# Reading an antibody interface on a VOC domain protein

The target was a VOC domain-containing protein from Microbacteriaceae, possibly a single domain of it. The binder was an antibody Fv, whose residues are marked VH or VL and numbered sequentially along each chain. Every structure and every verdict on binding here was computed, not measured.

Target: MKPTYIYLPTDDLARSSRYYRETLGLEEAWREGDDTVAFAVPGGGLQLMLSTAPGAQGVMYLVPSVQQFLDSRHAITVVSPPEAIPGGVVVGLEDVSGNAFYVFDQVDPEAPAGS

Starting design: VH: EVQLQQSGPELEKPGASVKISCMASGYTFTNHFMNWVKQSNGKSLEWIGNIDPRTGNTRYNQKFKDKATLTVDKSSSTAYMQLKSLTSEDSAVYYCARNSGRFFGAGAMAYWGQGTSVTVSS VL: DIVMTQSPATLSVTPGDRVSLSCRASQSVWKYLHWYQQKSHESPRLLIKYTKPTGIPSRFSGSGSGSDFTLSINSVEPEDVGVYYCQNGVDFSYTFGSGTKLEIK

Backbone model:
């Protein structure tokens, strides 16, 4: 499991984006229409992903295969159904304490340095 | 702005094949799935399948697995759907439709082509 | 495959009416349900993504989770005539409901 993104939900993408850009001084890495903006985090290959999509805040981990990850484990709680993404799949999960996290697989995963 | 431009109407005989194009502009073609949707006589919509333009990998509705073939040409930002062994049941309007977002909202189709009418006459 | 069942098939209304369109999934789709509007001779238009509006008139709203979903129009206008489709976003074989046709009396 490689931590790749931190998912940060928002109801107001423009306001949240200004906060991370202007107040926190982070550099915008990419954006997708009106529903997603990613910010680079200094010192790492981890990005903050601000989005209006449903779901709780959580770390997004790159895995070799989402299906194998789910099939090889007991007591996995799914809270966001698998979604196809270009080159892979993403799924929302919940730990035993109710903390959300995500696992995804992707050929040529998106990162601050590109593919 | 995102735009999907489909090829023009097709009139075909039973048993023929047809290839419909969908040229994309206003975004990075490889960042979003392209879907194809059938609509018969202005009635219910049927998802045919989609293609990952990054890898060329396809997923099909089982109903259409032996009917449709989806491809892409990255260099022209164009998606294609070929329909084979045409029958009158294939007479419909066919849409290409792009997914809403890269990571979330897959399956929600935010941008649609104008549609391509296929008529299969006896 | 997840079957999407819409009701009613046709809804005839007067402008200003509050209406509700039902969509039921054969198994849970969590919140991953989308609504489309199709006017005569037009392509479908994404109206609601994940029960959230997509920059559409405020009279439209989506609600529900799991297997039962509702599209509401709080004051129908003549321009709202068309067919409304729900779509499941959770299975890799995305399926549409049969549609609800909205007509003005």
């Amino acid at each position: 499991m490689k931590p790749t993104y931190i998912y940060l939900p928002t109801d107001d993408l423009a306001r949240s984006s200004r906060y991370y850009r202007e107040t926190l001084g982070l550099e915008e890495a990419w954006r997708e229409g009106d529903d997603t903006v990613a910010f680079a985090v200094p010192g790492g290959g981890l990005q903050l992903m601000l989005s209006t999509a449903p779901g709780a805040q959580g770390v997004m981990y790159l895995v070799p295969s989402v299906q194998q990850f789910l099939d090889s484990r007991h007591a996995i709680t799914v809270v966001s159904p698998p979604e196809a993404i270009p080159g892979g799949v993403v799924v929302g999960l919940e730990d035993v304490s109710g903390n959300a996290f995500y696992v995804f697989d992707q050929v040529d995963p998106e990162a601050p340095a590109g593919s | 702005e995102v735009q999907l431009q489909q090829s023009g109407p097709e009139l075909e005989k039973p048993g023929a094949s047809v290839k419909i194009s969908c040229m994309a502009s206003g975004y990075t073609f490889t960042n979003h799935f392209m879907n194809w949707v059938k609509q018969s006589n202005g009635k219910s919509l049927e998802w045919i399948g989609n293609i990952d333009p990054r890898t060329g990998n396809t997923r099909y509705n089982q109903k259409f697995k032996d009917k449709a073939t989806l491809t892409v040409d990255k260099s022209s930002s164009t998606a294609y759907m070929q329909l084979k062994s045409l029958t009158s049941e294939d007479s419909a309007v066919y849409y290409c439709a792009r997914n809403s977002g890269r990571f979330f909202g897959a399956g929600a189709m935010a941008y649609w082509g104008q549609g391509t009418s296929v008529t299969v006459s006896s | 495959d997840i079957v999407m069942t819409q009701s009613p098939a046709t809804l005839s209304v007067t402008p200003g009416d509050r209406v509700s369109l039902s969509c039921r999934a054969s198994q849970s789709v969590w919140k991953y349900l989308h609504w489309y509007q199709q006017k005569s001779h037009e392509s479908p238009r994404l109206l609601i993504k994940y029960t959230k509006p997509t920059g559409i008139p405020s009279r439209f709203s989506g609600s529900g989770s799991g297997s039962d979903f509702t599209l509401s129009i709080n004051s129908v206008e003549p321009e709202d005539v068309g067919v409304y489709y729900c779509q499941n976003g959770v299975d890799f074989s995305y399926t549409f409901g049969s549609g609800t046709k909205l007509e003005i009396k």

In the starting model, CDR-H3 lay across the target's strands, with VH Phe103 against target Tyr5, Met49 and Ile85, and VH Phe104 against target Tyr7, Ala53, Met60 and Val90. VH Phe33 and Asp52 met the target's Pro86 loop, while VL Tyr32 and Tyr50 touched its Pro54. VH Arg102 and VL Lys49 paired with acidic target side chains.

Each candidate carried two replacements and was compared with the baseline, the best design up to that point.

## 1. VH Asp52Tyr and VH Ser100Phe

The predicted interaction with the target suffered badly in this variant. VH Asp52 had packed against target Pro86 and hydrogen-bonded to the Gly87 backbone, while VH Ser100 had grazed target Asp35. No reliable pose emerged. Either new ring may have been too bulky for its site.

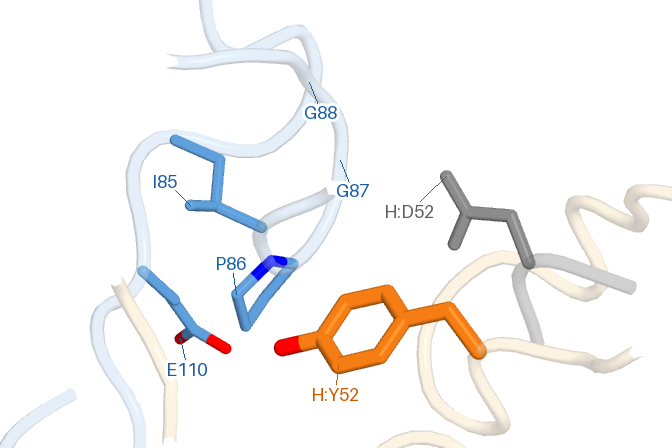
VH Asp52Tyr near target Pro86 and Gly87, with the old side chain gray, the new one orange and target residues blue. In every panel, a dashed line is a polar contact in that particular model; the text counts only contacts that most of the models share.

## 2. VH Asp52Tyr and VH Arg102Ala

With these replacements, the computed verdict was severe impairment. VH Arg102 had rested on target Trp30 and formed salt bridges with Glu32 and Glu110, a reach that alanine lacks. Again the binder could not be placed with confidence. The shared VH Tyr52 was a suspect, though it was never tested alone.

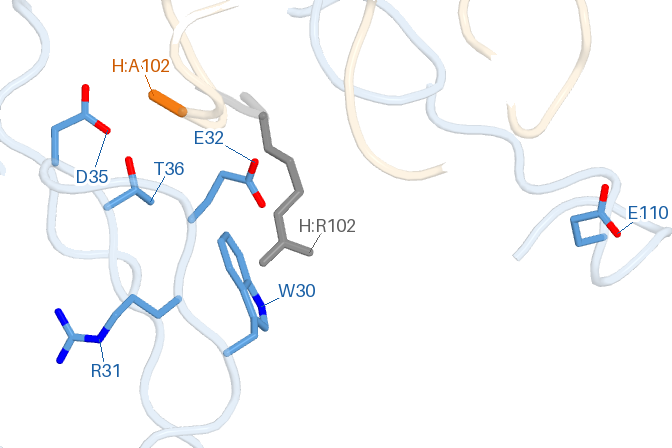
VH Arg102Ala beside target Trp30, Glu32 and Glu110.

## 3. VH Arg102Ile and VL Tyr94Phe

For this variant, predicted binding improved, making it the new baseline. VH Ile102 gave up arginine's salt bridges but kept the packing on target Trp30 and Glu32 and added Thr36. A branched hydrocarbon plausibly suited the tryptophan's face. VL Tyr94 had brushed target Ala84, whereas the phenylalanine made no lasting contact.

The pose also shifted: VH Thr28 and Asn31 took over hydrogen bonding to target Glu32 from VH His32, and VL Lys49 lost its bridge to target Asp35. Neither replacement could claim sole credit.

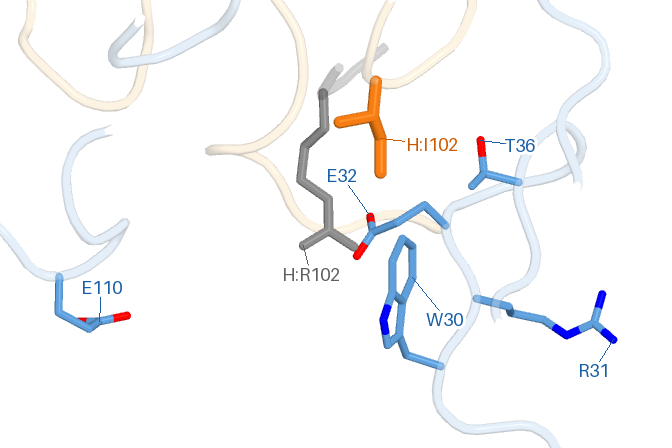
VH Arg102Ile beside target Trp30, Glu32 and Thr36.

## 4. VH Arg54Tyr and VH Ile102Ala

The baseline remained the better predicted binder against this pair. VH Tyr54 packed on target Gly87, Val107 and Pro109 but lacked arginine's hydrogen bond to the Val107 backbone. VH Ala102 kept only target Glu32, leaving Trp30 and Thr36. The pose moved, and both the lost bond and the thinner packing may have mattered.

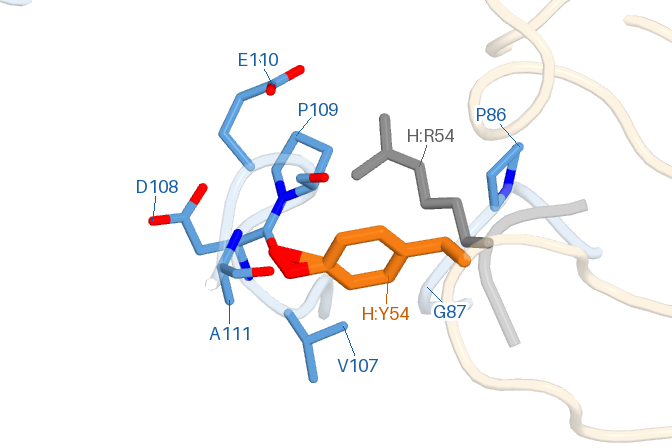
VH Arg54Tyr near target Gly87, Val107 and Pro109.

## 5. VH Phe104Tyr and VL Gly55Ser

With these introduced, predicted affinity fell. VH Tyr104 kept target Tyr102 and touched Ala53, but lost phenylalanine's contacts with Tyr7, Met60 and Val90. A hydroxyl may be awkward in that largely nonpolar patch. VL Ser55 made a hydrogen bond to target Asp34 where glycine had offered nothing steady, yet the pair still lost ground.

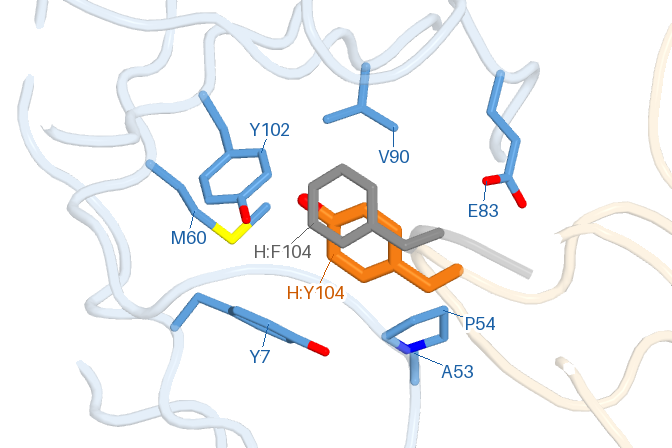
VH Phe104Tyr among target Tyr7, Ala53, Met60, Val90 and Tyr102.

## 6. VH Asn31Ile and VH Arg54Met

The modelled interaction suffered here. VH Asn31 had hydrogen-bonded to target Glu32, while isoleucine merely skimmed Glu32 and Pro86. VH Met54 preserved the packing on target Pro86 but not the bond to the Val107 backbone. Both replacements removed hydrogen-bond donors, a plausible cost against oxygen-rich surroundings.

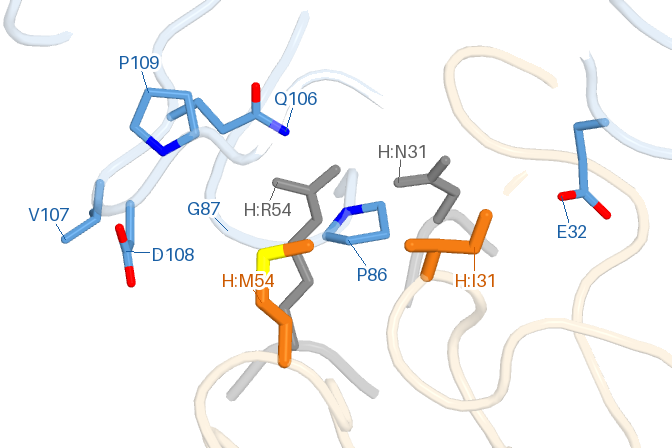
VH Arg54Met and VH Asn31Ile near target Glu32, Pro86 and Val107.

## 7. VH Phe104Asn and VH Ala106Ser

The predicted verdict on this pair was a large impairment. VH Asn104 made a backbone-to-backbone hydrogen bond with target Ala84, but the ring's packing on Tyr7, Met60, Val90 and Tyr102 vanished. VH Ser106 lost the backbone hydrogen bond that alanine had made to target Glu83. A small amide was probably a poor cover for the hydrophobic patch.

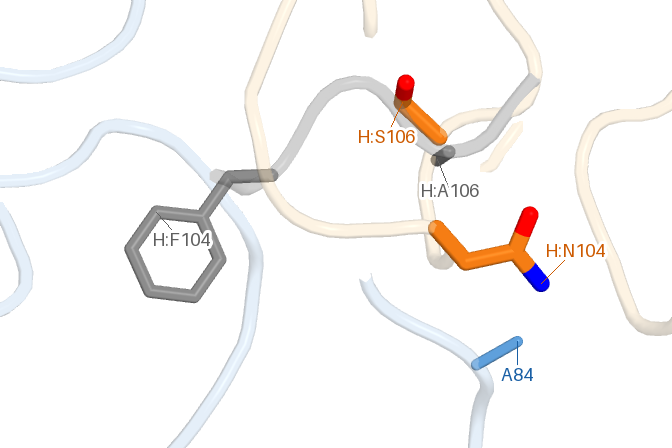
VH Phe104Asn and VH Ala106Ser near target Ala84, with the old binder laid onto the new pose.

## 8. VH Arg98Gln and VH Ile102Lys

For this candidate, predicted binding deteriorated. VH Arg98 had formed a salt bridge with target Asp35, and neutral glutamine found no stable partner. VH Lys102 still lay against target Trp30 and Glu32 but lost Thr36. Its charge produced no salt bridge to make up for the one removed.

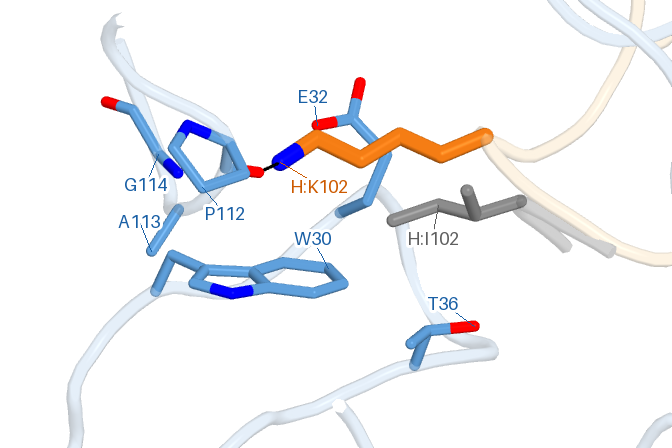
VH Ile102Lys beside target Trp30, Glu32 and Thr36.

## 9. VH Arg54Trp and VH Arg98His

Against this variant, the baseline was by far the better predicted binder. The arginines had reached the backbone of target Val107 and the carboxylate of Asp35, respectively. With rings in their place, no trustworthy complex was obtained. Long, flexible, positive side chains may matter at either site.

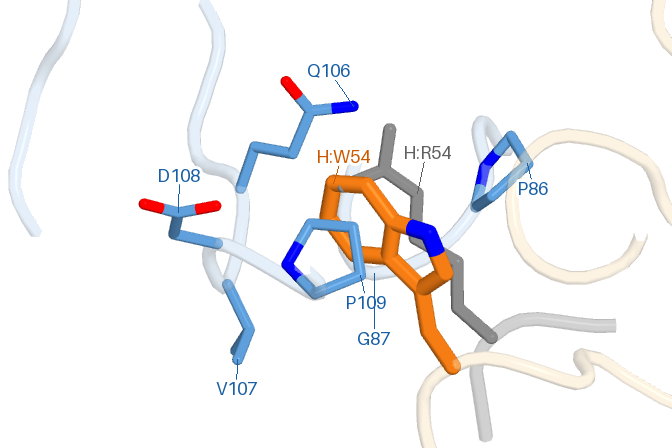
VH Arg54Trp near target Pro86, Val107 and Asp108.

## 10. VH Met109Phe and VL Val90Glu

With these introduced, predicted affinity rose, and both joined the baseline. Neither position held a steady target contact before or after, so direct contacts did not explain the gain.

The pose shifted, perhaps through altered support of the loops. VH His32 and Arg98 now engaged target Glu32 in place of VH Thr28 and Asn31, and VH Phe104 regained target Ala53.

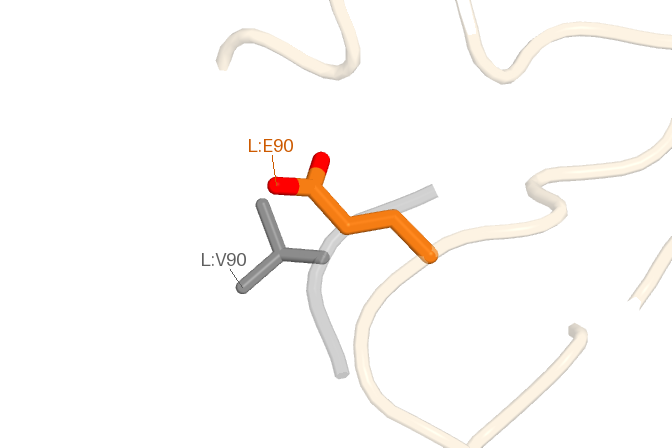
VL Val90Glu, with no target residue close enough to be drawn.

## 11. VH Asn31Met and VH Phe33Val

The predicted interaction suffered heavily in this candidate. VH Met31 packed on target Pro112, where asparagine had hydrogen-bonded to the backbone. VH Phe33 had covered target Ala84, Ile85 and Pro86, but valine only just reached the last two. Losing that broad nonpolar contact was a plausible cause, alongside the missing bond.

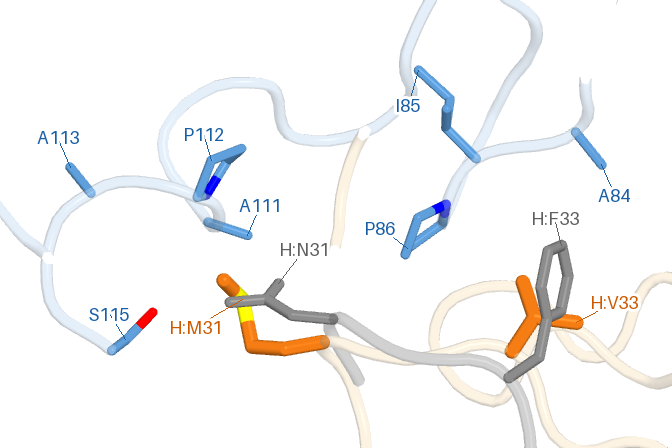
VH Asn31Met and VH Phe33Val near target Ala84, Ile85, Pro86 and Pro112.

## 12. VH Phe104Leu and VL Phe92Leu

For these leucines, the computed verdict was impairment. VH Leu104 held on to target Tyr7 and Tyr102 but let go of Ala53 and Val90. VL Leu92 lost the ring's contact with target Ala84, and the bridge from VH Arg98 to target Glu32 also disappeared. Hydrophobicity without phenylalanine's size and shape seemed insufficient at one or both sites.

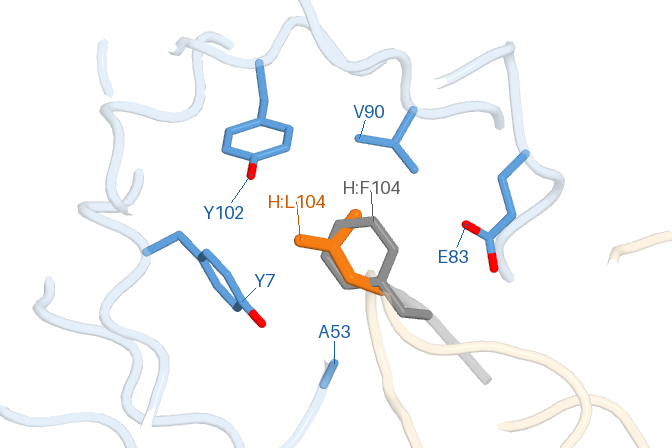
VH Phe104Leu among target Tyr7, Ala53, Val90 and Tyr102.

## 13. VH Ser100Lys and VH Phe104Tyr

This variant's predicted binding deteriorated sharply. VH Ser100 had been hydrogen-bonded to target Asp35, and VH Phe104 had occupied the patch around target Tyr7. Lysine might seem a natural partner for aspartate, but the model settled on no dependable pose. Crowding at VH position 100 may have compounded the tyrosine's unwelcome hydroxyl.

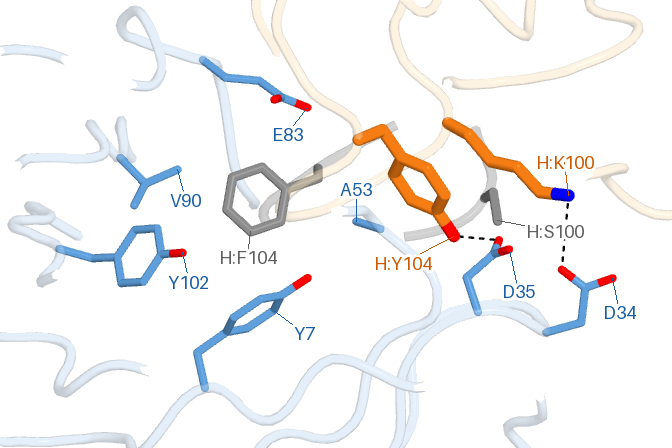
VH Phe104Tyr and VH Ser100Lys near target Tyr7, Asp35 and Tyr102.

## 14. VH Phe103Leu and VH Ala106Glu

The baseline stayed far ahead of this candidate as a predicted binder. VH Leu103 retained target Tyr5, Met49 and Met60, but not the ring's contacts with target Ile85, Val90 and Phe104. VH Glu106 packed on target Ala53, whereas alanine had brushed Ala84. An underfilled hydrophobic site and added negative charge on an acidic target were both possible costs.

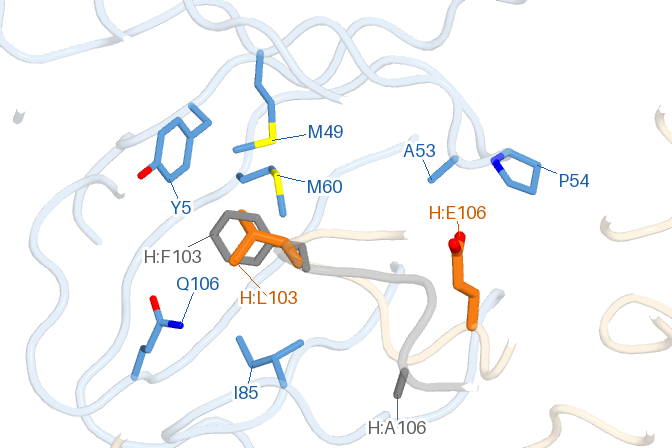
VH Phe103Leu and VH Ala106Glu near target Tyr5, Met49, Ala53, Met60 and Ile85.

## 15. VH Ala108Val and VL Tyr32Lys

With this pair introduced, predicted affinity rose, and both were carried forward. VL Tyr32 had only skimmed target Ser80 and Glu83, while lysine formed a salt bridge with Glu83. VH position 108 had no steady target contact as either residue.

VH Ile102 gained target Pro112 and VL Trp30 gained target Pro54, although VH Phe103 and Phe104 lost target Val90. The new charge pair was the most visible explanation, but valine could have helped indirectly.

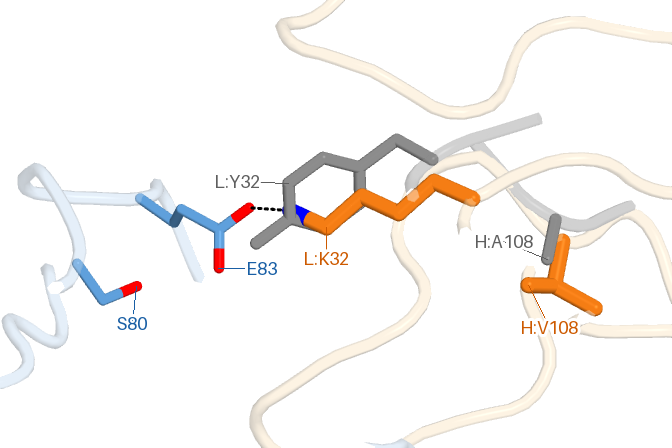
VL Tyr32Lys and VH Ala108Val, with target Ser80 and Glu83.

## 16. VH Asn57Glu and VH Ser100Ala

The predicted interaction was essentially unaffected, and the baseline was kept. VH position 57 made no lasting contact before or after. VH Ala100 lost serine's hydrogen bond to target Asp35 and only grazed Glu32 and Asp35. Small size may therefore matter more here than the hydroxyl.

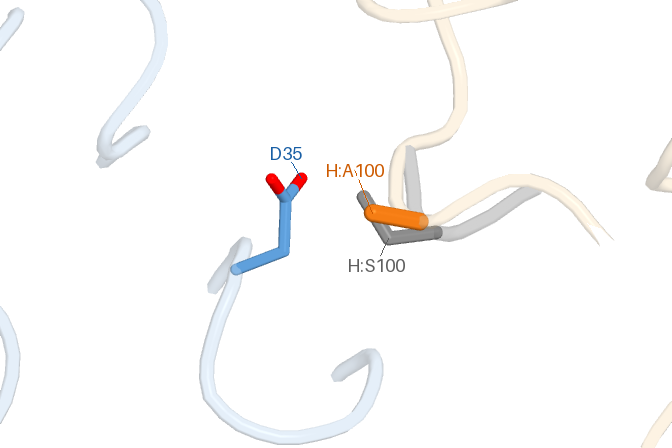
VH Ser100Ala beside target Asp35.

## 17. VH Ser100Ala and VL Ser93Pro

The computed verdict for this pair was a large impairment. VH Ala100 again gave up the bond to target Asp35. VL position 93 had no steady contact as serine or proline, yet VL Trp30 and Lys31 both lost target Pro54. Since the alanine had been tolerated with another partner, suspicion fell on proline, which may have distorted CDR-L3.

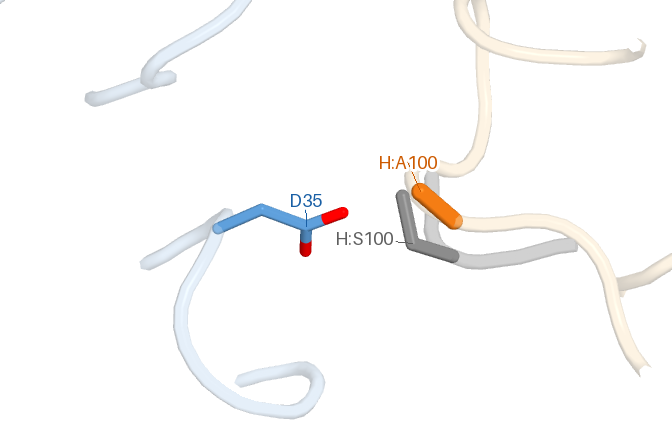
VH Ser100Ala next to target Asp35.

## The resulting design

Candidate 15 was the best overall, with a confidently modelled interface and far better predicted binding than the start. It carried VH Arg102Ile, Ala108Val and Met109Phe, together with VL Tyr32Lys, Val90Glu and Tyr94Phe.

Final design: VH: EVQLQQSGPELEKPGASVKISCMASGYTFTNHFMNWVKQSNGKSLEWIGNIDPRTGNTRYNQKFKDKATLTVDKSSSTAYMQLKSLTSEDSAVYYCARNSGIFFGAGVFAYWGQGTSVTVSS VL: DIVMTQSPATLSVTPGDRVSLSCRASQSVWKKLHWYQQKSHESPRLLIKYTKPTGIPSRFSGSGSGSDFTLSINSVEPEDVGVYYCQNGEDFSFTFGSGTKLEIK

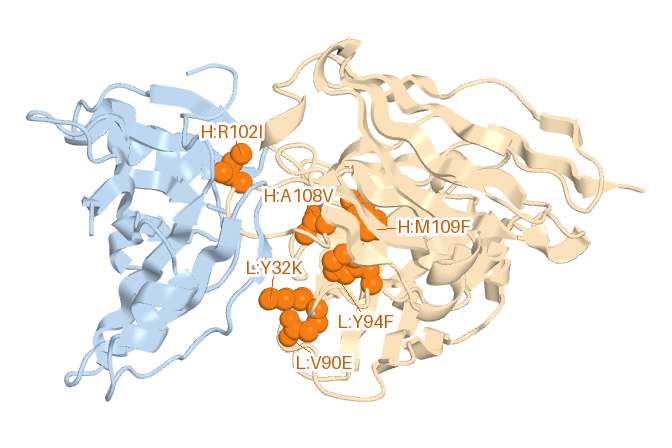
The whole final complex, with the target pale blue, the binder pale orange and side chains that differ from the start as orange spheres.

## What this target wants

Because replacements came in pairs, single-position preferences remain inferences. The predictions favored a hydrophobic center: VH Phe103 on target Tyr5, Met49, Met60 and Ile85, VH Phe104 on target Tyr7 and Tyr102, and VH Phe33 along target Ala84 to Pro86. Beside target Trp30, they favored isoleucine at VH position 102.

Around that center, they favored positive charges and hydrogen-bond donors: VH Arg98 and His32 for target Glu32, VL Lys49 for target Asp35, VL Lys32 for target Glu83, and VH Arg54 for the backbone of target Val107 and Asp108. Compact side chains fared best at VH positions 52 and 100.

The predictions went against candidates that shrank the central rings or made them polar, replaced VH Arg54 or Arg98, put bulk at VH position 52 or 100, or placed proline at VL position 93.